Interviewer: The target, a RelE family toxin from a type II toxin-antitoxin system of Corynebacterium sp., is: MKRYEVELTREARKDLKGLEGSQRNMVLKALVKLQSEPLERGFRLGRRQGGDLTGLFKLVVGNRTIRVIYEVNEDNRITIVWVIAQRSNDECYELAYSRIPAIGSSEHRDRIRSLLDNAFGRSSGD

The starting design, a 68-residue minibinder, is: SARIPTSDDLGISFDELLELLLRFDRYLPPDEEPSVEKVSEFLRKVGVDDFTEERIELFVELYRDITN

This is the structural model for those sequences.
Amino acid sequence: MKRYEVELTREARKDLKGLEGSQRNMVLKALVKLQSEPLERGFRLGRRQGGDLTGLFKLVVGNRTIRVIYEVNEDNRITIVWVIAQRSNDECYELAYSRIPAIGSSEHRDRIRSLLDNAFGRSSGD
Amino acid sequence: SARIPTSDDLGISFDELLELLLRFDRYLPPDEEPSVEKVSEFLRKVGVDDFTEERIELFVELYRDITN
Repeated sequence: MKRYEVELTREARKDLKGLEGSQRNMVLKALVKLQSEPLERGFRLGRRQGGDLTGLFKLVVGNRTIRVIYEVNEDNRITIVWVIAQRSNDECYELAYSRIPAIGSSEHRDRIRSLLDNAFGRSSGD
Repeated sequence: SARIPTSDDLGISFDELLELLLRFDRYLPPDEEPSVEKVSEFLRKVGVDDFTEERIELFVELYRDITN
């Protein structure tokens, strides 16, 4: 059942554009799958040395060479992709720490609101 | 012999391709195979009217590869 939209942050779109063709296509396949059962497909992250990733998920693709870090907004039924990295777990987590406001913070809420506005705002044909 | 189509082959930006793929996947019933007819129907619904038949065929090929 396809019940979630998938929205990439500006940073994640740049990540995806930087991948080579075959790897990009593997990530596109993963993004399509995150439109269904995003809470079940990825590994739930938590507190770590260096930061707190609670509320985020990791999906590994491309023969375990590419990590996708995402969160799920169940109220609006949107999967939000923050990081797409051809990097090790630790490097990917460092990107997540730098890009993602603390979940529950006002900054995080503002970023999500902006992403929702962009997702439903005027982007074509008008 | 046939390579996987790209956004350049379809004459659109990568951002546009990403959006269309995600939206088409939500549009296509889960038990239905993708087809030129279904993609054409979808593109009309979302207001994209400048795809040639060749580009529609390429979109079908790309979608099949991604969802296979």

Where do they meet?

Designer: The binder's first and third helices lie against a nonpolar patch of the target, including V6, L16, L28, L31 and V32, bordered by polar and charged residues. All structures and binding verdicts here come from computation, with no measurements behind them. Each candidate is compared with the reference, the best design so far.

Interviewer: Take L to I at position 22. That leucine touches target V6, L31, V32 and Q35.

Designer: The candidate is predicted to bind worse, and its placement is uncertain. Isoleucine is equally large but branches nearer the backbone, so shape probably matters here.

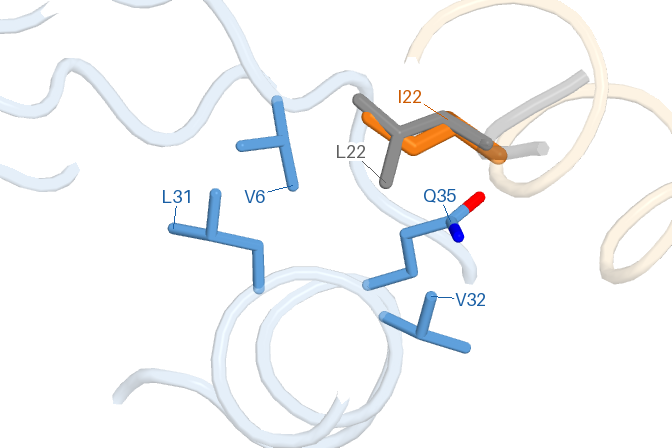
L to I at position 22 beside target V6, L31, V32 and Q35, with the old side chain gray, the new one orange and target residues blue. These views use one predicted model apiece and draw its polar contacts as dashes; the description keeps to bonds found in a majority of the models.

Interviewer: And L to F at position 18, where leucine meets target L8 and L16?

Designer: Predicted binding is far worse, with no reliable arrangement of the chains. The ring may be too bulky.

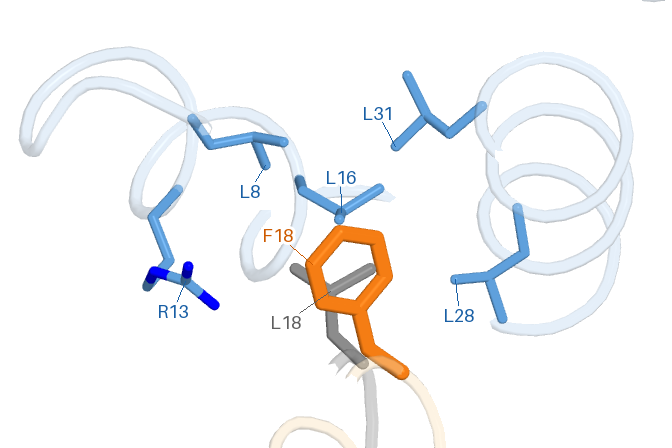
L to F at position 18, with target L8, L16, L28 and L31.

Interviewer: What about L to Q at position 18, with R to H at position 26? The arginine touches target Q35 and forms a salt bridge with E5.

Designer: That pair is predicted to bind far worse and has no dependable pose. A polar amide among leucines could be costly, as could losing the salt bridge.

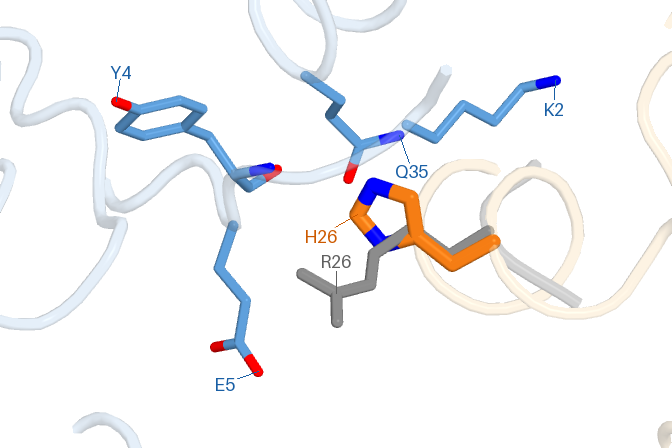
R to H at position 26, overlaid on the reference pose, with target K2, Y4, E5 and Q35.

Interviewer: Binder D25 touches target V32 and hydrogen-bonds to Q35. What does D to N at position 25 do?

Designer: It is predicted to bind better and becomes the reference. Asparagine keeps both contacts and adds a backbone hydrogen bond with target R3, to which binder R26 and L28 now also hydrogen-bond. A neutral amide may sit more easily beside V32, helping this segment settle against the target.

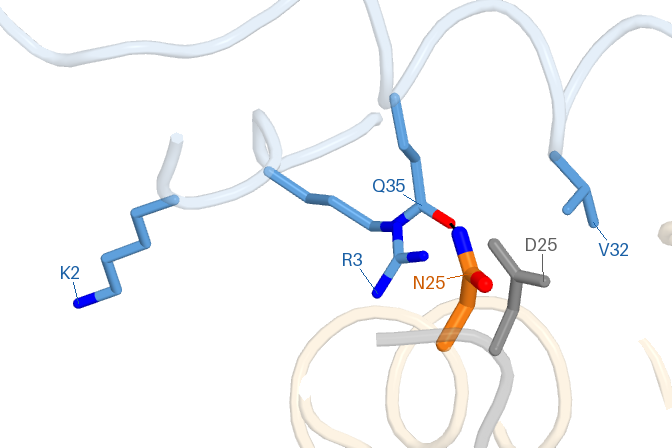
D to N at position 25, with target K2, R3, V32 and Q35.

Interviewer: Suppose L to I at position 22, among the same neighbors as before, joins R to E at position 26. The arginine now contacts target R3 and E5, close to K2.

Designer: The prediction is far worse binding, with no trustworthy placement. Isoleucine was already unfavorable alone, and glutamate would likely repel E5.

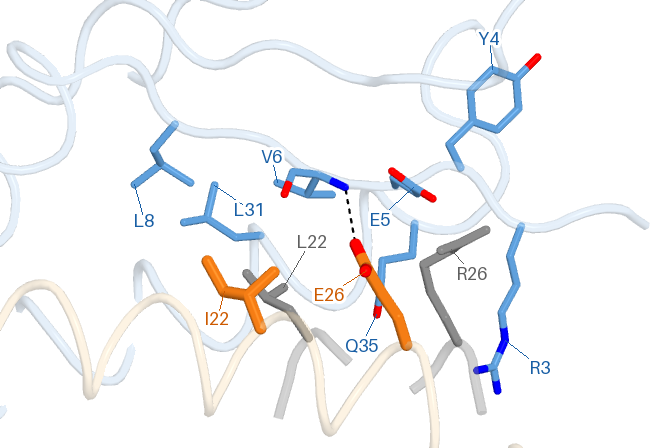
R to E at position 26 and L to I at position 22, with target R3, E5, V6, L31 and Q35.

Interviewer: How does L to F at position 18 fare in this reference, where the leucine touches target L28?

Designer: Again it is predicted to bind far worse. The ring reaches target L8, L16, L28 and L31, but binder L22 loses L31 and R26 loses its hydrogen bond to R3. The added bulk seems to displace neighboring contacts.

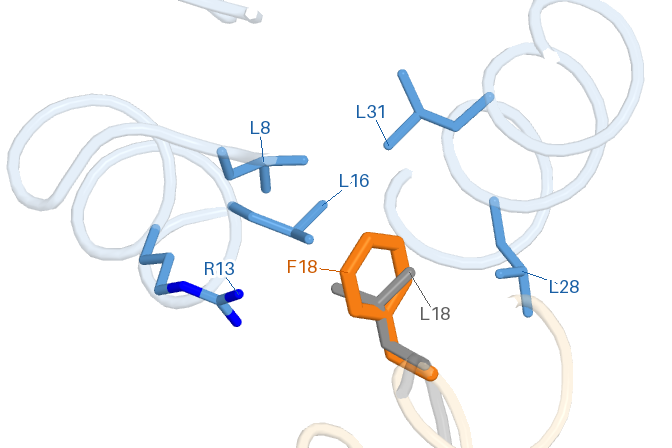
L to F at position 18, with target L8, R13, L16, L28 and L31.

Interviewer: Consider L to Y at position 22 with R to N at position 23. L22 sits against target V6, L31 and V32, while R23 has no lasting contact.

Designer: Binding is expected to be far worse, and the pose is unresolved. I suspect tyrosine overfills the leucine's space, though the mutations aren't separated.

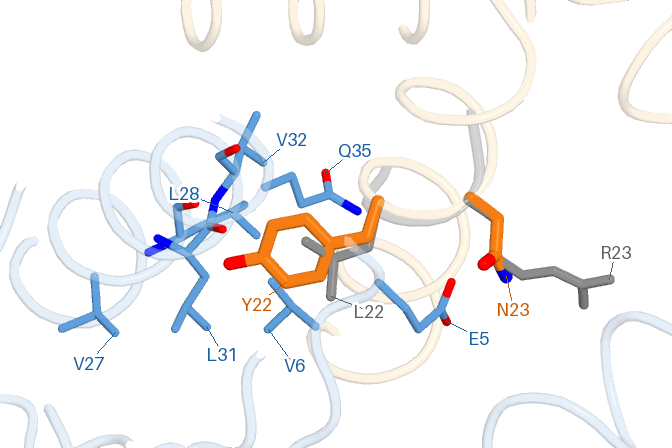
L to Y at position 22 and R to N at position 23, overlaid on the reference pose, with target V6, L31, V32 and Q35.

Interviewer: Binder T67 only grazes target V32. What about T to F at position 67?

Designer: It is predicted to bind far worse, without a credible pose. Crowding is possible, but the threonine's faint contact doesn't explain such a drop.

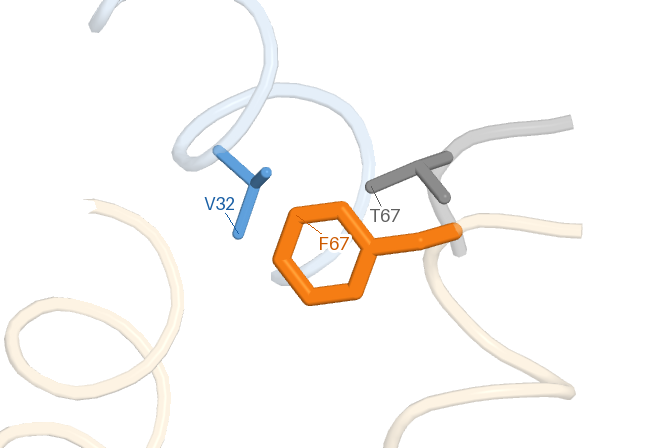
T to F at position 67, with target V32.

Interviewer: And D to A at position 15, with K to R at position 45? D15 forms a salt bridge with target K17, and K45 has no regular partner.

Designer: Far worse binding is predicted, and the placement is doubtful. Losing the salt bridge is the likelier cause, although neither mutation appears alone.

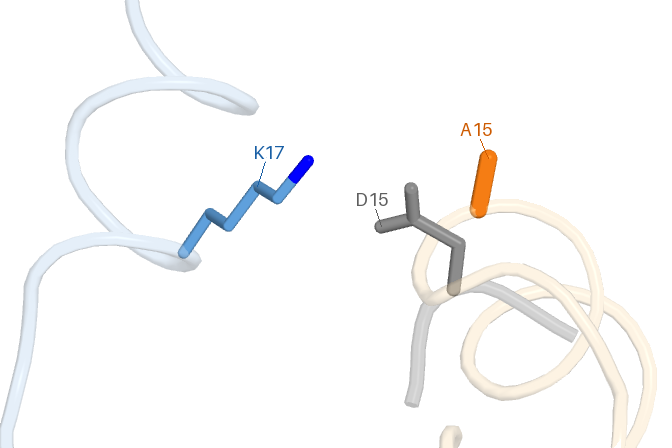
D to A at position 15, with target K17.

Interviewer: Take R to H at position 26 with L to K at position 28. Binder R26 pairs with target E5, and binder L28 has a backbone hydrogen bond with target R3.

Designer: This candidate is predicted to bind worse. Both positions keep their hydrogen bonds to R3, but histidine touches E5 without a salt bridge, and lysine brings positive charge near R3. Either could hurt.

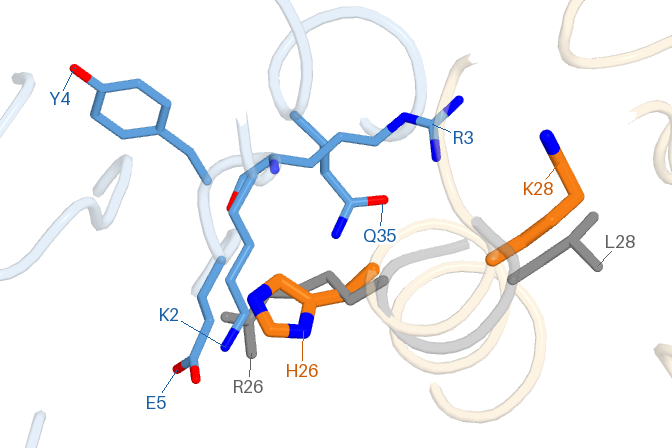
R to H at position 26 and L to K at position 28, with target K2, R3, E5 and Q35.

Interviewer: What of F to E at position 14, with N to Q at position 25? F14 rests against target L16, R24 and L28, and binder N25 contacts R3, V32 and Q35.

Designer: Together they are predicted to bind far worse, with no convincing pose. Glutamate puts charge against leucines, and the longer glutamine may misplace the amide. Their shares are unknown.

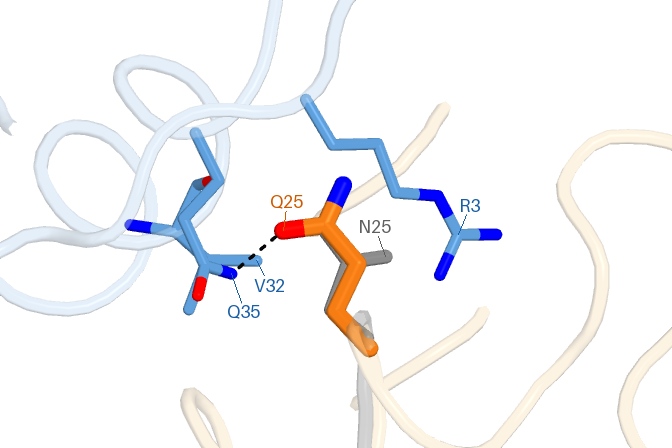
N to Q at position 25, with target R3, V32 and Q35.

Interviewer: How about P to E at position 30, with I to A at position 66? The proline touches target R3, and the isoleucine touches L28, K29 and V32.

Designer: This one is predicted to bind far better, so both mutations enter the reference. E30 contacts target M1 and R3 and hydrogen-bonds to the backbone of M1 and K2. A66 keeps K29 and V32, while binder N68 gains a backbone hydrogen bond with K33. Glutamate may secure the target's N-terminus, and alanine may let the third helix settle, but neither earns separate credit.

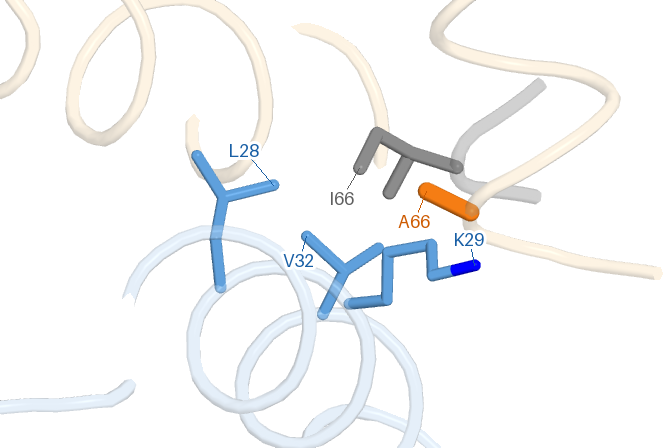
I to A at position 66, with target L28, K29 and V32.

Interviewer: Then L to V at position 18, with D to F at position 65? L18 now touches target L28 and L31, and D65 forms a salt bridge with K29.

Designer: The pair is predicted to bind better and is carried forward. V18 touches target L16, binder L22 regains the L31 contact it lost in the previous step, and F65 lies against target N25 and K29. Valine may leave L22 more room, and the ring may cover enough of lysine's carbon chain to offset the lost salt bridge. Either could drive the gain.

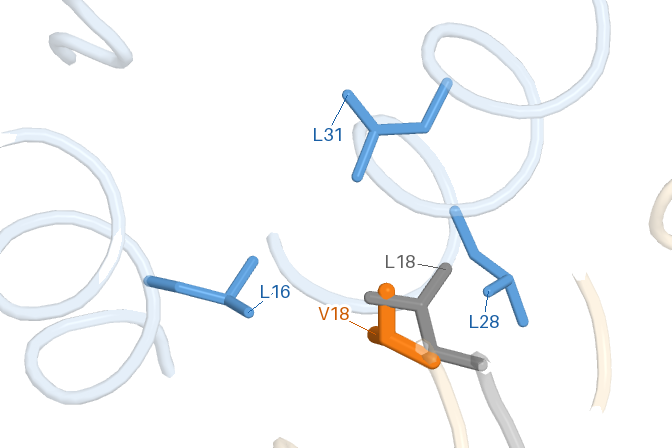
L to V at position 18, with target L16, L28 and L31.

Interviewer: In this reference, binder E30 rests against target R3. What does E to D at position 30 give?

Designer: Predicted binding is worse. Aspartate forms a salt bridge with R3, yet binder V18 loses target L16 and A66 loses target L28. The shorter side chain may reach its partner only by shifting the binder.

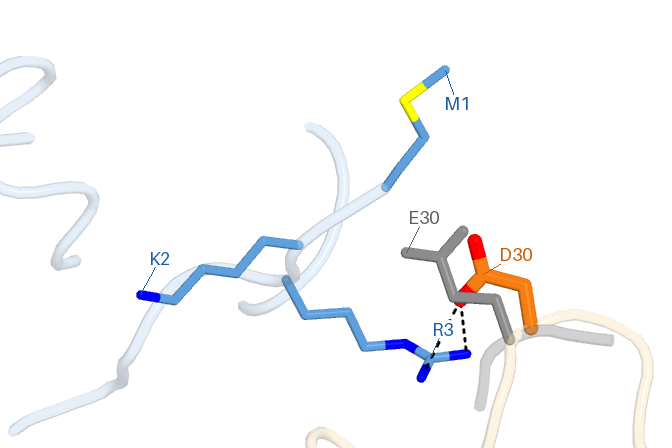
E to D at position 30, with target M1, K2 and R3.

Interviewer: And I to V at position 12, with E to R at position 53? Neither residue consistently touches the target.

Designer: The candidate is predicted to bind about the same, so the reference stays. The replacements also lack steady contacts, which probably explains it.

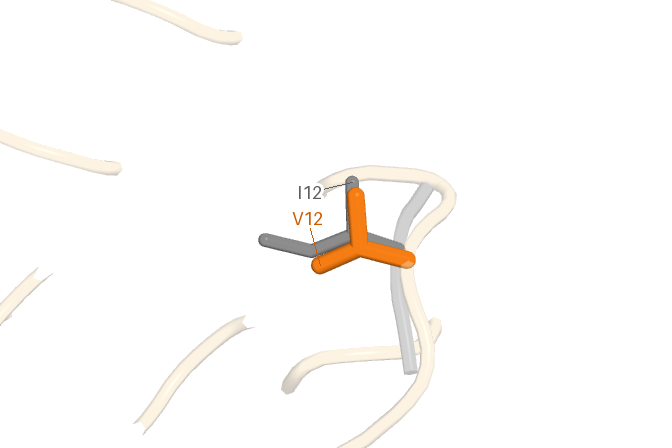
I to V at position 12, with no target residue near enough to draw.

Interviewer: What about T to N at position 6, with E to D at position 19? Binder T6 has no stable contact, and E19 forms a salt bridge with target R122.

Designer: Predicted binding hardly changes, and neither is kept. N6 remains unengaged, while D19 pairs with target R13 instead, so one salt bridge apparently replaces another.

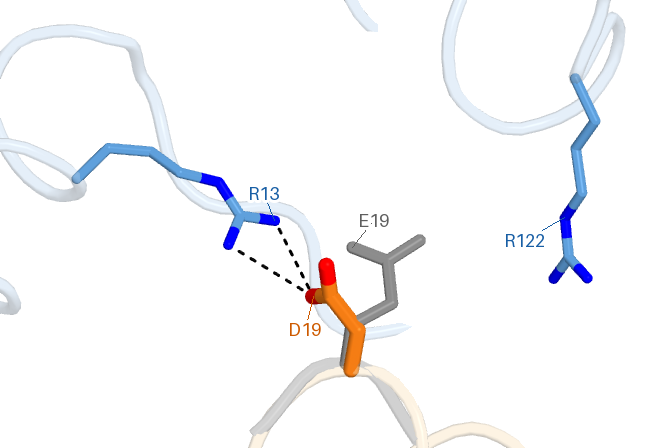
E to D at position 19, with target R13 and R122.

Interviewer: Consider F to H at position 65, with A to L at position 66. F65 covers target N25 and K29, and A66 touches target L28.

Designer: They are predicted to bind worse. Histidine only brushes K29, while leucine contacts target L28 and K29. The cost could be lost ring contact, renewed bulk at 66, or both.

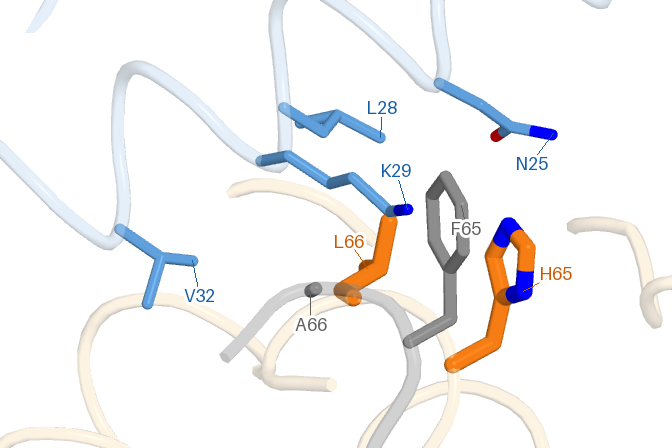
F to H at position 65 and A to L at position 66, with target N25, L28, K29 and V32.

Interviewer: And I to E at position 4, where isoleucine leans against target N25?

Designer: Worse binding is predicted. Glutamate scarcely reaches that asparagine, and binder N68 loses its backbone hydrogen bond with K29. Nonpolar contact seems useful at this edge.

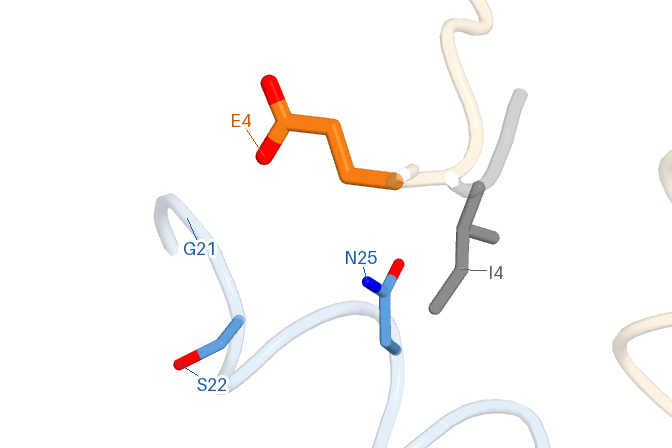
I to E at position 4, with target G21, S22 and N25.

Interviewer: Which design comes out best overall?

Designer: The one with L to V at position 18, D to N at 25, P to E at 30, D to F at 65 and I to A at 66. It is predicted to bind far better than the start, with a confidently modelled interface: SARIPTSDDLGISFDELVELLLRFNRYLPEDEEPSVEKVSEFLRKVGVDDFTEERIELFVELYRFATN

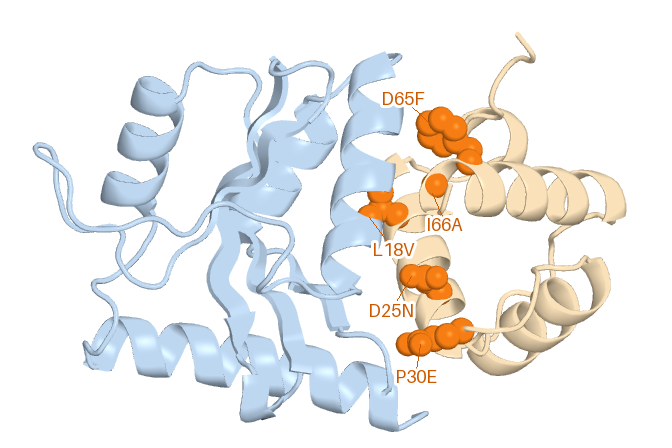
The final complex, with the target pale blue, the binder pale orange and side chains that differ from the start as orange spheres.

Interviewer: So what does this target want from a binder?

Designer: The predictions favor a closely fitted nonpolar center, with binder F14 against target L16, valine or leucine at 18, and leucine at 22 against V6, L31 and V32. Beside it, they favor asparagine at 25 for target R3 and Q35, arginine at 26 for E5, and glutamate over aspartate at 30. Isoleucine suits position 4. Acidic residues at 15 and 19, phenylalanine at 65 and alanine at 66 also fit, though that evidence comes from paired mutations, as it does for 14 and 26.

They disfavor phenylalanine at 18 or 67, isoleucine at 22 and glutamate at 4, and more tentatively tyrosine at 22, polar residues at 14 or 18, and positive charge at 28. An added contact or salt bridge is no guarantee of better predicted binding when neighboring contacts give way.